Scientist: What surface of the target does this binder cover?

Colleague: It covers part of a beta sheet, with the adjoining loops and a helical stretch, on the bacterial ribosomal silencing factor RsfS.

Scientist: The target sequence is: MVLTARDKAEFFCRIADAKKVSDIVVLEVKGLTPIADYFVLGTCENALHIEAVAEEMELRAKHDLGIIVRRSGEARSNWVVLDADEVLVHLFNPDLRDYYDLETLWAAAPRSAWIEGALRAETFV

The starting minibinder, 84 residues long, is: MEEIRRLLEELLRNPPAILGVDIKVEVNGEVYNVFLSLAKNPKGAKAGYVQIPDKGRVFMLPLPPDVTWREIYREVVEKIREVQ

Predicted structure:
């Protein structure tokens, strides 16, 4: 089995969904920035929720995929980035999700939403 | 750091964008290659990413709207110190 960057992004989406993260979105930033291939965005209710999700993602990535995730930011600051090489997971509270609005910033990136257990490509209205 | 100052000035003059530059930063006698990205969204929110390839690390930088280039430089140095 070959783990693609997209498979890795979906792995984090499943964890986020199981932990009740909302507005789960994947942006394909490959070719737009050297930072990563995919951003995974998720909205948590608060800092405790961010911490719980981040810890689960770190634990599951190590145990299930054999990779070490690196964290940037603190849950108490309401924005945490989990660095999984090709994939950066962004966890926000609702206020910072809206304020930074990475989806608009990265509007050139193909966007998929995690809906009913799968990534679905979205068409902008 | 002339590169950081120019990058911020370019970001401020332009419509919302993400701009990047490769820079070399010396901390405690060691020189690091850093890819610095700065972003401004339509709401005027500013953020950055500091990528340190030699350490395999990427950091996000929440930035105040009135951030100065010296404050950005200080943040870059702090992230390098975290991985030394």
């Amino acid at each position: 089995m070959v783990l693609t960057a997209r498979d890795k992004a979906e792995f984090f989406c499943r964890i986020a969904d199981a932990k009740k993260v909302s507005d789960i979105v994947v942006l394909e930033v490959k070719g737009l920035t050297p930072i990563a291939d995919y951003f995974v965005l998720g909205t948590c209710e608060n800092a405790l929720h961010i911490e719980a999700v981040a810890e689960e993602m770190e634990l599951r990535a190590k145990h299930d995929l054999g990779i070490i995730v690196r964290r940037s930011g603190e849950a108490r600051s309401n924005w945490v980035v989990l660095d999984a090489d090709e994939v950066l997971v962004h966890l926000f509270n609702p206020d910072l999700r809206d304020y930074y609005d990475l989806e608009t910033l990265w509007a050139a990136a193909p966007r998929s939403a995690w809906i009913e257990g799968a990534l679905r490509a979205e068409t902008f209205v | 750091m002339e590169e950081i100052r120019r990058l911020l000035e370019e970001l401020l003059r332009n419509p919302p964008a993400i701009l990047g530059v490769d820079i070399k930063v010396e901390v405690n006698g060691e020189v690091y290659n850093v890819f610095l990205s700065l972003a401004k969204n339509p709401k005027g929110a500013k953020a950055g990413y500091v990528q340190i390839p030699d350490k395999g690390r990427v950091f996000m930088l929440p930035l105040p709207p009135d951030v100065t280039w010296r404050e950005i430089y200080r943040e870059v140095v702090e992230k390098i110190r975290e991985v030394q």

How should I read the comparisons?

Colleague: All structures and outcomes here are a model's predictions, plausible but not verified by measurement. Each round is compared with the parent sequence, the best design so far, which changes only when a variant ranks above it.

Scientist: Would changing binder Ala39 to Leu make a stronger or a weaker candidate for binding?

Colleague: Stronger, the predictions suggest. Both residues, on the binder's second strand, rest against target Leu105, and the larger leucine probably fills the space more fully. Binder Val58 also gains contact with target Leu88. Leu39 is carried forward.

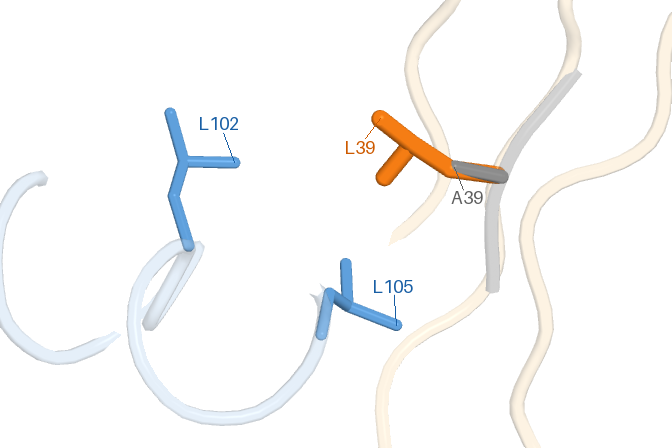
Ala39 to Leu beside target Leu102 and Leu105, with the old side chain gray, the new one orange and target residues blue. Only one of the repeated predictions is pictured each time, with dashes for its possible hydrogen bonds; the text follows the consensus of the predictions, so the two can differ.

Scientist: Is Tyr49 to Arg, together with Met60 to Val, favourable or unfavourable for binding?

Colleague: Very unfavourable, as modelled. In the parent sequence, Tyr49 on the third strand lies against target Ile35 and Phe39 and hydrogen-bonds to target His90. Binder Met60, on the fourth, meets target Ser72, Trp79 and Val81. The variant cannot be placed reliably, so its contacts are unknown. Putting a charge among hydrophobic residues may be costly, but the two edits cannot be separated.

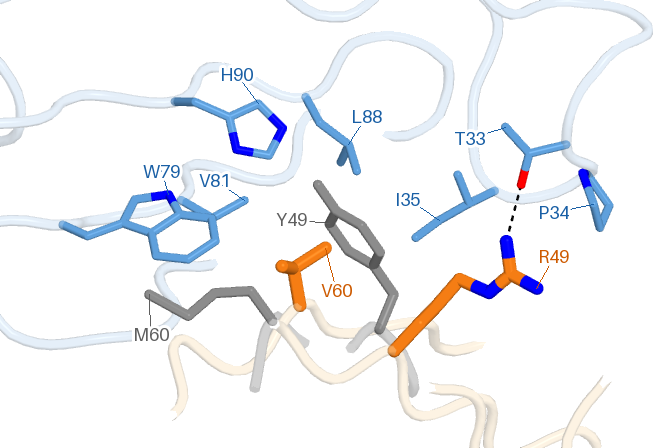
Tyr49 to Arg and Met60 to Val, with target residues including Ile35, Trp79, Val81 and His90.

Scientist: How does binding shift, if at all, with Lys40 to Tyr and Arg57 to Met?

Colleague: It is predicted to shift sharply downward. Binder Lys40, on the second strand, only grazes target Leu105, while binder Arg57, on the fourth, lies against target Arg70 despite their like charges. Removing that repulsion might sound helpful, yet the variant has no dependable binding arrangement, and the old contacts do not explain why.

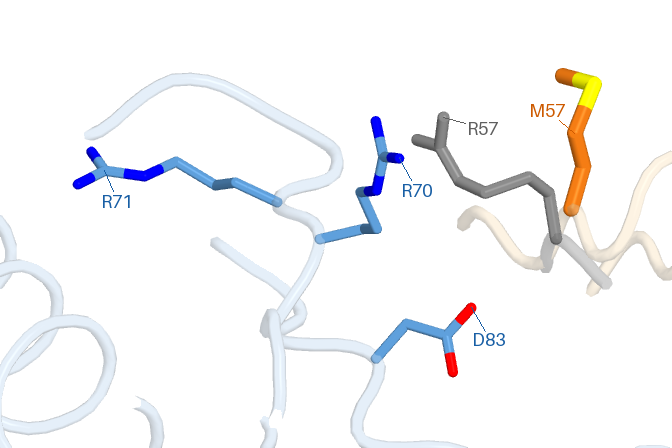
Arg57 to Met near target Arg70, Arg71 and Asp83, with the variant laid onto the parent's pose.

Scientist: Would Leu39 to Met with Leu63 to Lys be a stronger or a weaker candidate?

Colleague: Much weaker, by prediction. Binder Met39 still meets target Leu105. Binder Leu63, in a loop, has no consistent partner, whereas lysine there makes a backbone hydrogen bond with target Tyr100. Those contacts leave the drop unexplained, and an extra hydrogen bond evidently guarantees nothing.

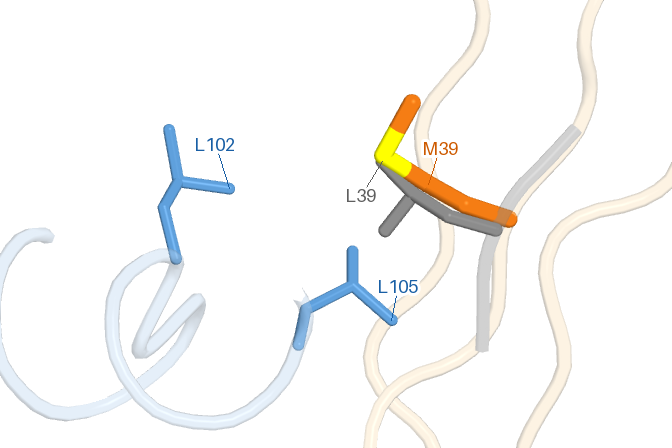
Leu39 to Met beside target Leu102 and Leu105.

Scientist: Are Ile18 to Tyr and Val58 to Arg favourable or unfavourable together?

Colleague: Strongly unfavourable in the model. Binder Ile18, on the first strand, touches target Leu105 and Trp106; tyrosine keeps Trp106 but trades Leu105 for target Leu32. Binder Val58, on the fourth strand, sits against target Ile35 and Leu88. Arginine instead forms a salt bridge with target Asp83 and hydrogen bonds to the target backbone at Ile35 and Asp85. Binder Ala47 also loses target Tyr100, and binder Gln51 its hydrogen bond to target Pro34. The polar gains may not repay the lost hydrophobic fit.

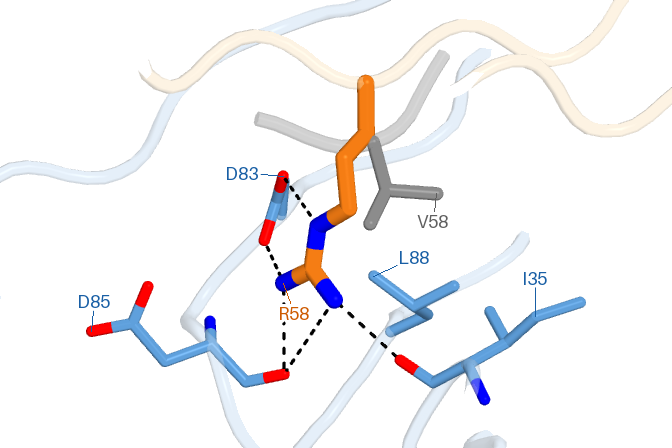
Val58 to Arg among target Ile35, Asp83, Asp85 and Leu88.

Scientist: Does binding shift with Phe59 to Leu and Leu63 to Tyr?

Colleague: Predicted binding shifts far downward. Binder Phe59, on the fourth strand, just brushes target Ser72, and binder Leu63 has no lasting contact. The model finds no convincing complex for the variant. These residues might support the binder's own fold, though the interface cannot tell us that.

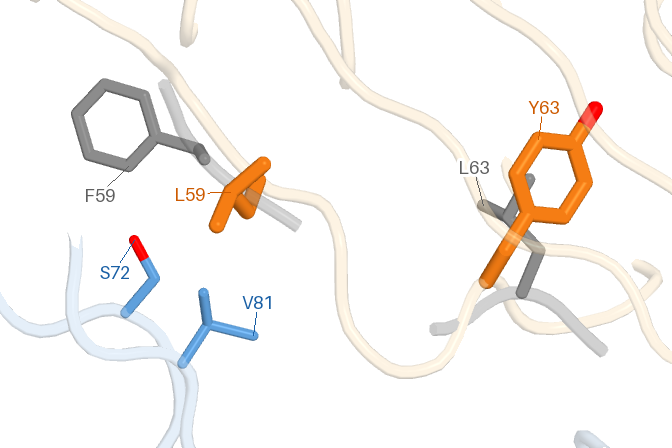
Phe59 to Leu and Leu63 to Tyr, with target Ser72 and Val81.

Scientist: Would Val58 to Ile with Met60 to Thr be stronger or weaker?

Colleague: Neither; predicted binding seems equivalent. Binder Ile58 keeps target Ile35 and Leu88 but loses the backbone hydrogen bond to target Asp83. Binder Thr60 keeps target Trp79, Val81 and the backbone bond to Ser72, adding another hydrogen bond to that serine. Binder Gln51 loses its bond to target Pro34. The preserved hydrophobic contacts may explain the tie, and the parent sequence stays.

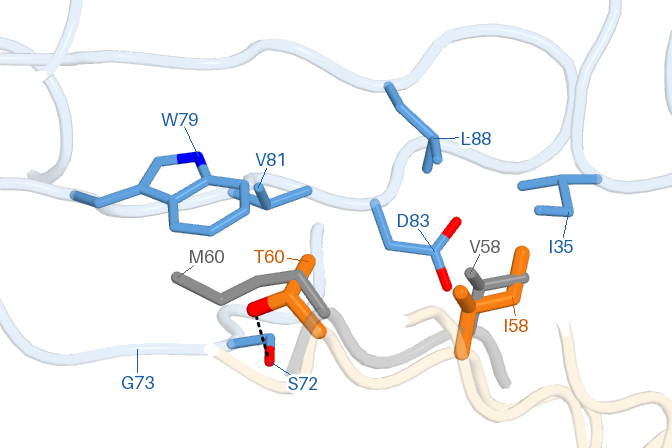
Val58 to Ile and Met60 to Thr, with target residues including Ile35, Ser72, Trp79, Val81 and Leu88.

Scientist: Is Arg57 to Lys with Phe59 to His favourable or unfavourable?

Colleague: Unfavourable, the model suggests. Binder Lys57 still holds a positive charge against target Arg70 and adds a backbone hydrogen bond to target Asp83. Binder His59, like phenylalanine, hardly reaches target Ser72. Elsewhere, binder Tyr49 loses target Phe39, and binder Gln51 its bond to target Pro34, so the pair may disturb how the sheet sits.

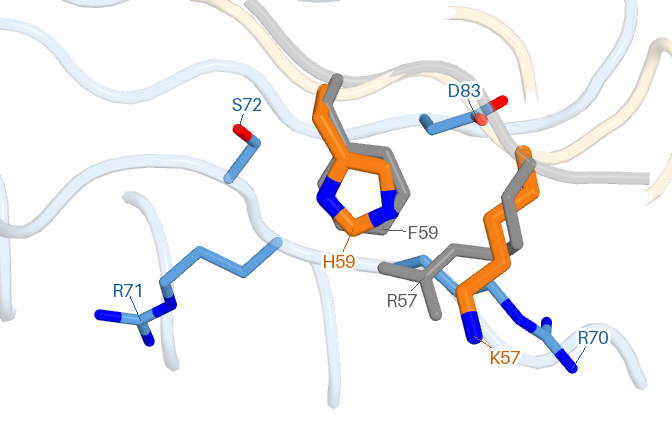
Arg57 to Lys and Phe59 to His near target Arg70, Arg71, Ser72 and Asp83.

Scientist: Can you tell me how binding shifts with Ile18 to Leu alone?

Colleague: It is expected to shift downward. Leucine keeps target Trp106 but meets target Thr33 in place of Leu105. Binder Leu39 gains target Trp106, while binder Val58 loses target Leu88. Since leucine and isoleucine are the same size, shape probably matters here: isoleucine branches next to the backbone, which generally suits a strand.

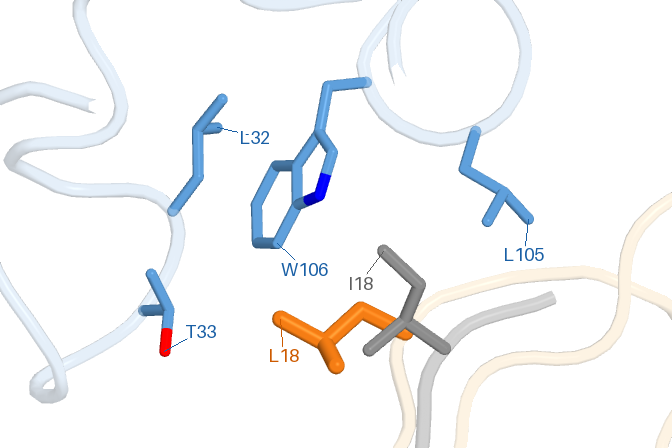
Ile18 to Leu among target Leu32, Thr33, Leu105 and Trp106.

Scientist: Would Lys40 to Arg with Lys46 to Asp give a stronger or a weaker candidate?

Colleague: A far weaker one, as computed. Binder Lys40 only skims target Leu105, as binder Lys46, on the third strand, does target Tyr100. The variant has no trustworthy placement. Charge reversal or aspartate's poor fit in strands could contribute, but such faint contacts cannot settle it.

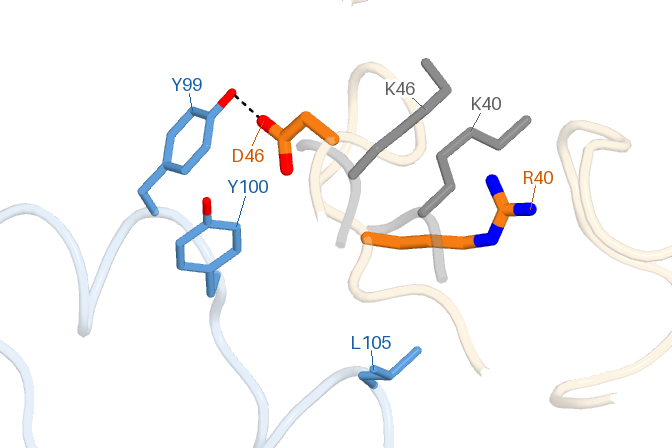
Lys40 to Arg and Lys46 to Asp near target Tyr99, Tyr100 and Leu105.

Scientist: Is Phe35 to Tyr with Ala47 to His favourable or unfavourable?

Colleague: Favourable, by prediction. On the second strand, binder Phe35 touches target Pro34 and Ile35, and tyrosine keeps Pro34 in this round. On the third, binder His47 keeps alanine's contact with target Trp79 but not Tyr100. Binder Leu39 gains target Trp106, while binder Tyr49 and Val58 lose target Phe39 and Leu88, respectively. Histidine's ring may offer the tryptophan more surface, but neither edit can claim the credit alone. Both join the parent sequence.

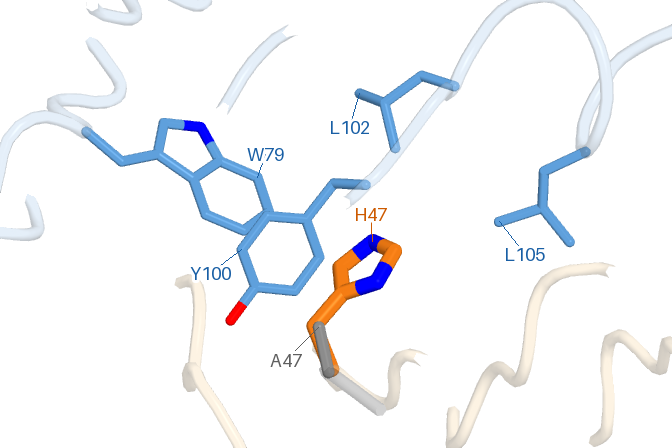
Ala47 to His among target Trp79, Tyr100, Leu102 and Leu105.

Scientist: How does binding shift, if at all, with Pro16 to Met and Gln51 to Tyr?

Colleague: It shifts upward in the model. Binder Pro16, in a loop, has no stable partner, and methionine lightly touches target Thr104 and Leu105. On the third strand, binder position 51 exchanges a hydrogen bond to the backbone of target Pro34 for contact with target Ile35. Binder Val58 regains target Leu88. Better hydrophobic coverage may explain the pair's gain, and both edits are kept.

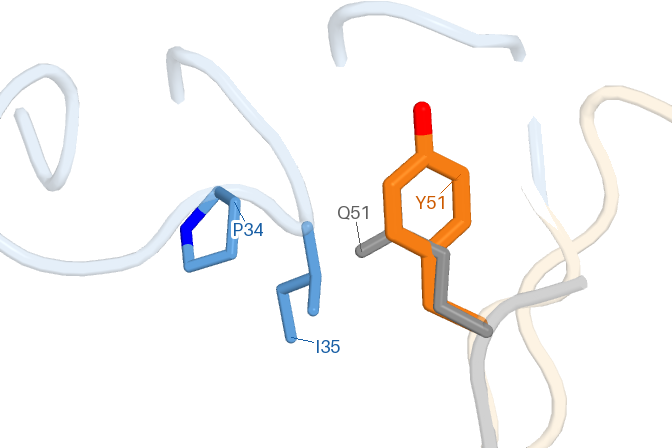
Gln51 to Tyr beside target Pro34 and Ile35.

Scientist: Would the Lys43 to Gly variant be stronger or weaker?

Colleague: Weaker, the predictions say. From a binder loop, Lys43 hydrogen-bonds to the backbone of target Asp98 and leans on target Tyr99. Glycine does neither, and may also make the loop too flexible.

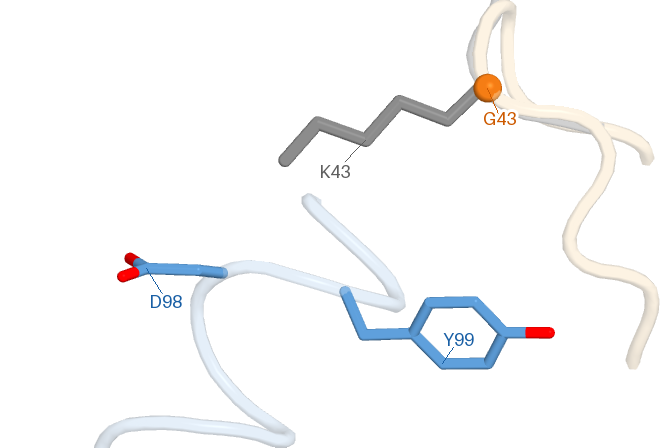
Lys43 to Gly beside target Asp98 and Tyr99.

Scientist: Is Met60 to Thr favourable or unfavourable by itself?

Colleague: Neither; it looks neutral in the model. Both residues make the backbone hydrogen bond to target Ser72 and touch target Trp79 and Val81. Binder Pro62 now reaches Trp79 too. Methionine's length seems dispensable, but the parent sequence retains it.

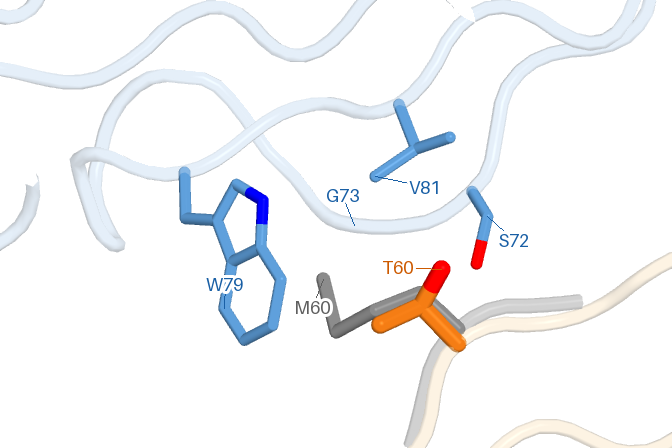
Met60 to Thr near target Ser72, Gly73, Trp79 and Val81.

Scientist: Which way does binding shift with Met16 to Asn and Ile18 to Trp?

Colleague: Downward, as predicted here. Binder Asn16 loses methionine's light touch on the target. Binder Trp18 keeps target Leu105 and Trp106, adds target Leu32 and hydrogen-bonds to the Leu105 backbone. These added contacts do not explain the decline; tryptophan's bulk or the loss of methionine might.

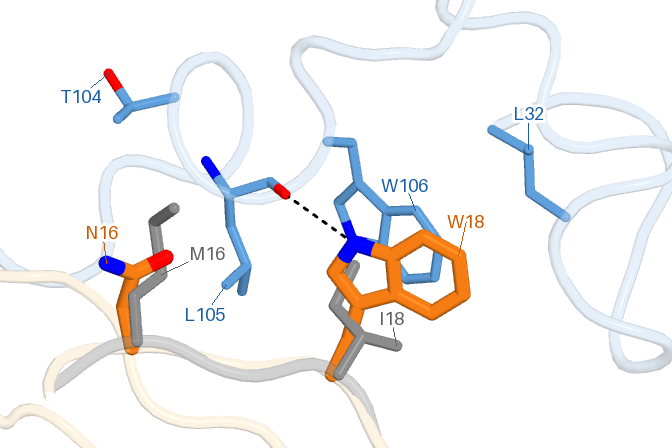
Met16 to Asn and Ile18 to Trp near target Leu32, Thr104, Leu105 and Trp106.

Scientist: Would Ala17 to Gly make a stronger or a weaker candidate?

Colleague: Neither; the two are modelled as equivalent. Either residue, on the binder's first strand, scarcely reaches target Leu105, so the methyl group probably adds little. Alanine stays.

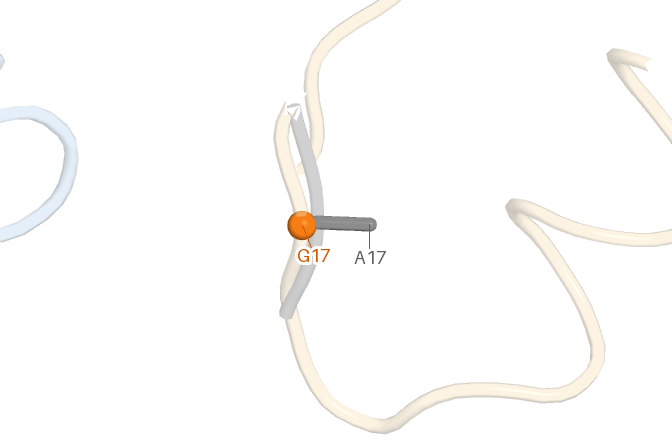
Ala17 to Gly, with no target residue close enough to be drawn.

Scientist: Is Lys43 to Met with His47 to Trp favourable or unfavourable?

Colleague: Neither; the prediction is neutral. Binder Met43 loses the hydrogen bond to target Asp98 and only brushes that residue and Tyr99. Binder Trp47 extends beyond target Trp79 to Tyr100, Leu102 and Leu105, while binder Asn41 loses contact with that last leucine. A gain at one site could offset a loss at the other, or both could be harmless. Neither is kept.

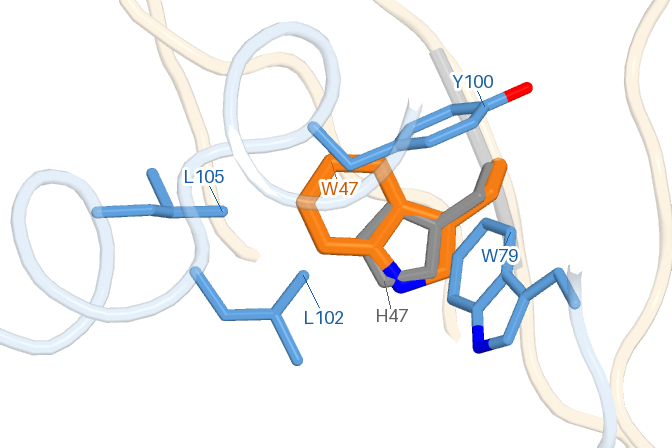
His47 to Trp among target Trp79, Tyr100, Leu102 and Leu105.

Scientist: How does binding shift, if at all, with Ile18 to Val and Pro62 to Ala?

Colleague: It isn't predicted to shift appreciably. Valine, branched like isoleucine, preserves the contacts with target Leu105 and Trp106. Binder position 62, on the fourth strand, has no persistent contact either way, and binder His47 picks up target Leu102. The parent sequence stands.

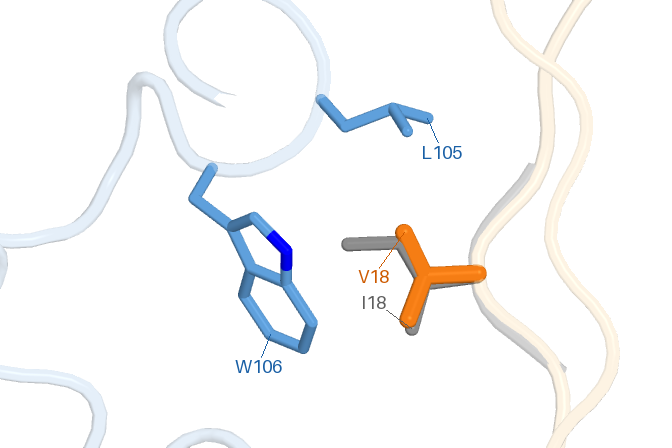
Ile18 to Val beside target Leu105 and Trp106.

Scientist: Which design ranks best overall?

Colleague: The one combining Pro16 to Met, Phe35 to Tyr, Ala39 to Leu, Ala47 to His and Gln51 to Tyr. It ranks far above the start, with a confidently predicted interface.

Its sequence is: MEEIRRLLEELLRNPMAILGVDIKVEVNGEVYNVYLSLLKNPKGAKHGYVYIPDKGRVFMLPLPPDVTWREIYREVVEKIREVQ

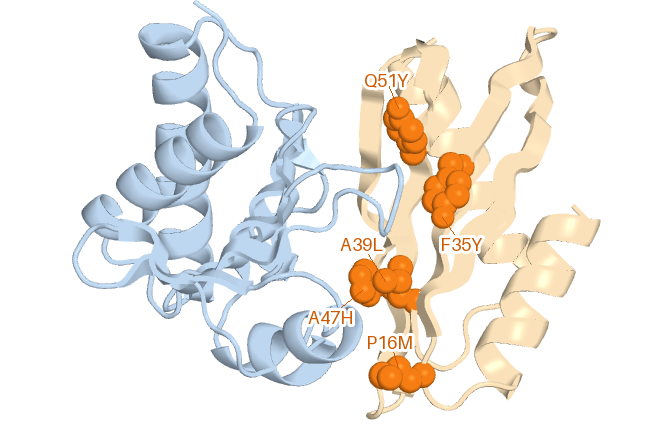
The whole final complex, with the target pale blue, the binder pale orange and side chains that differ from the start as orange spheres.

Scientist: So what does this target want from a binder?

Colleague: Against target Leu105 and Trp106, the predictions favour leucine at binder position 39 and isoleucine or valine at 18. Around target Pro34 and Ile35, they favour binder tyrosines at 35, 49 and 51, with a compact hydrophobic residue at 58. Target Trp79 accommodates a ring at binder position 47 and methionine or threonine at 60. The evidence for the new residues at binder positions 16, 35, 47 and 51 comes only from paired edits.

Hydrogen bonds border these patches in the best design: binder Val58 and Met60 bond through their backbones to target Asp83 and Ser72, while binder Asn41 and Lys43 hold the target backbone from Asp98 to Tyr100.

In the binder, the predictions discourage leucine at 18 and glycine at 43 and, less certainly because the edits are paired, large aromatics at 18 and arginine at 49 or 58. They also favour leaving binder Lys40, Lys46, Arg57, Phe59 and Leu63 alone: most hardly touch the target, yet every variant that changes one ranks lower.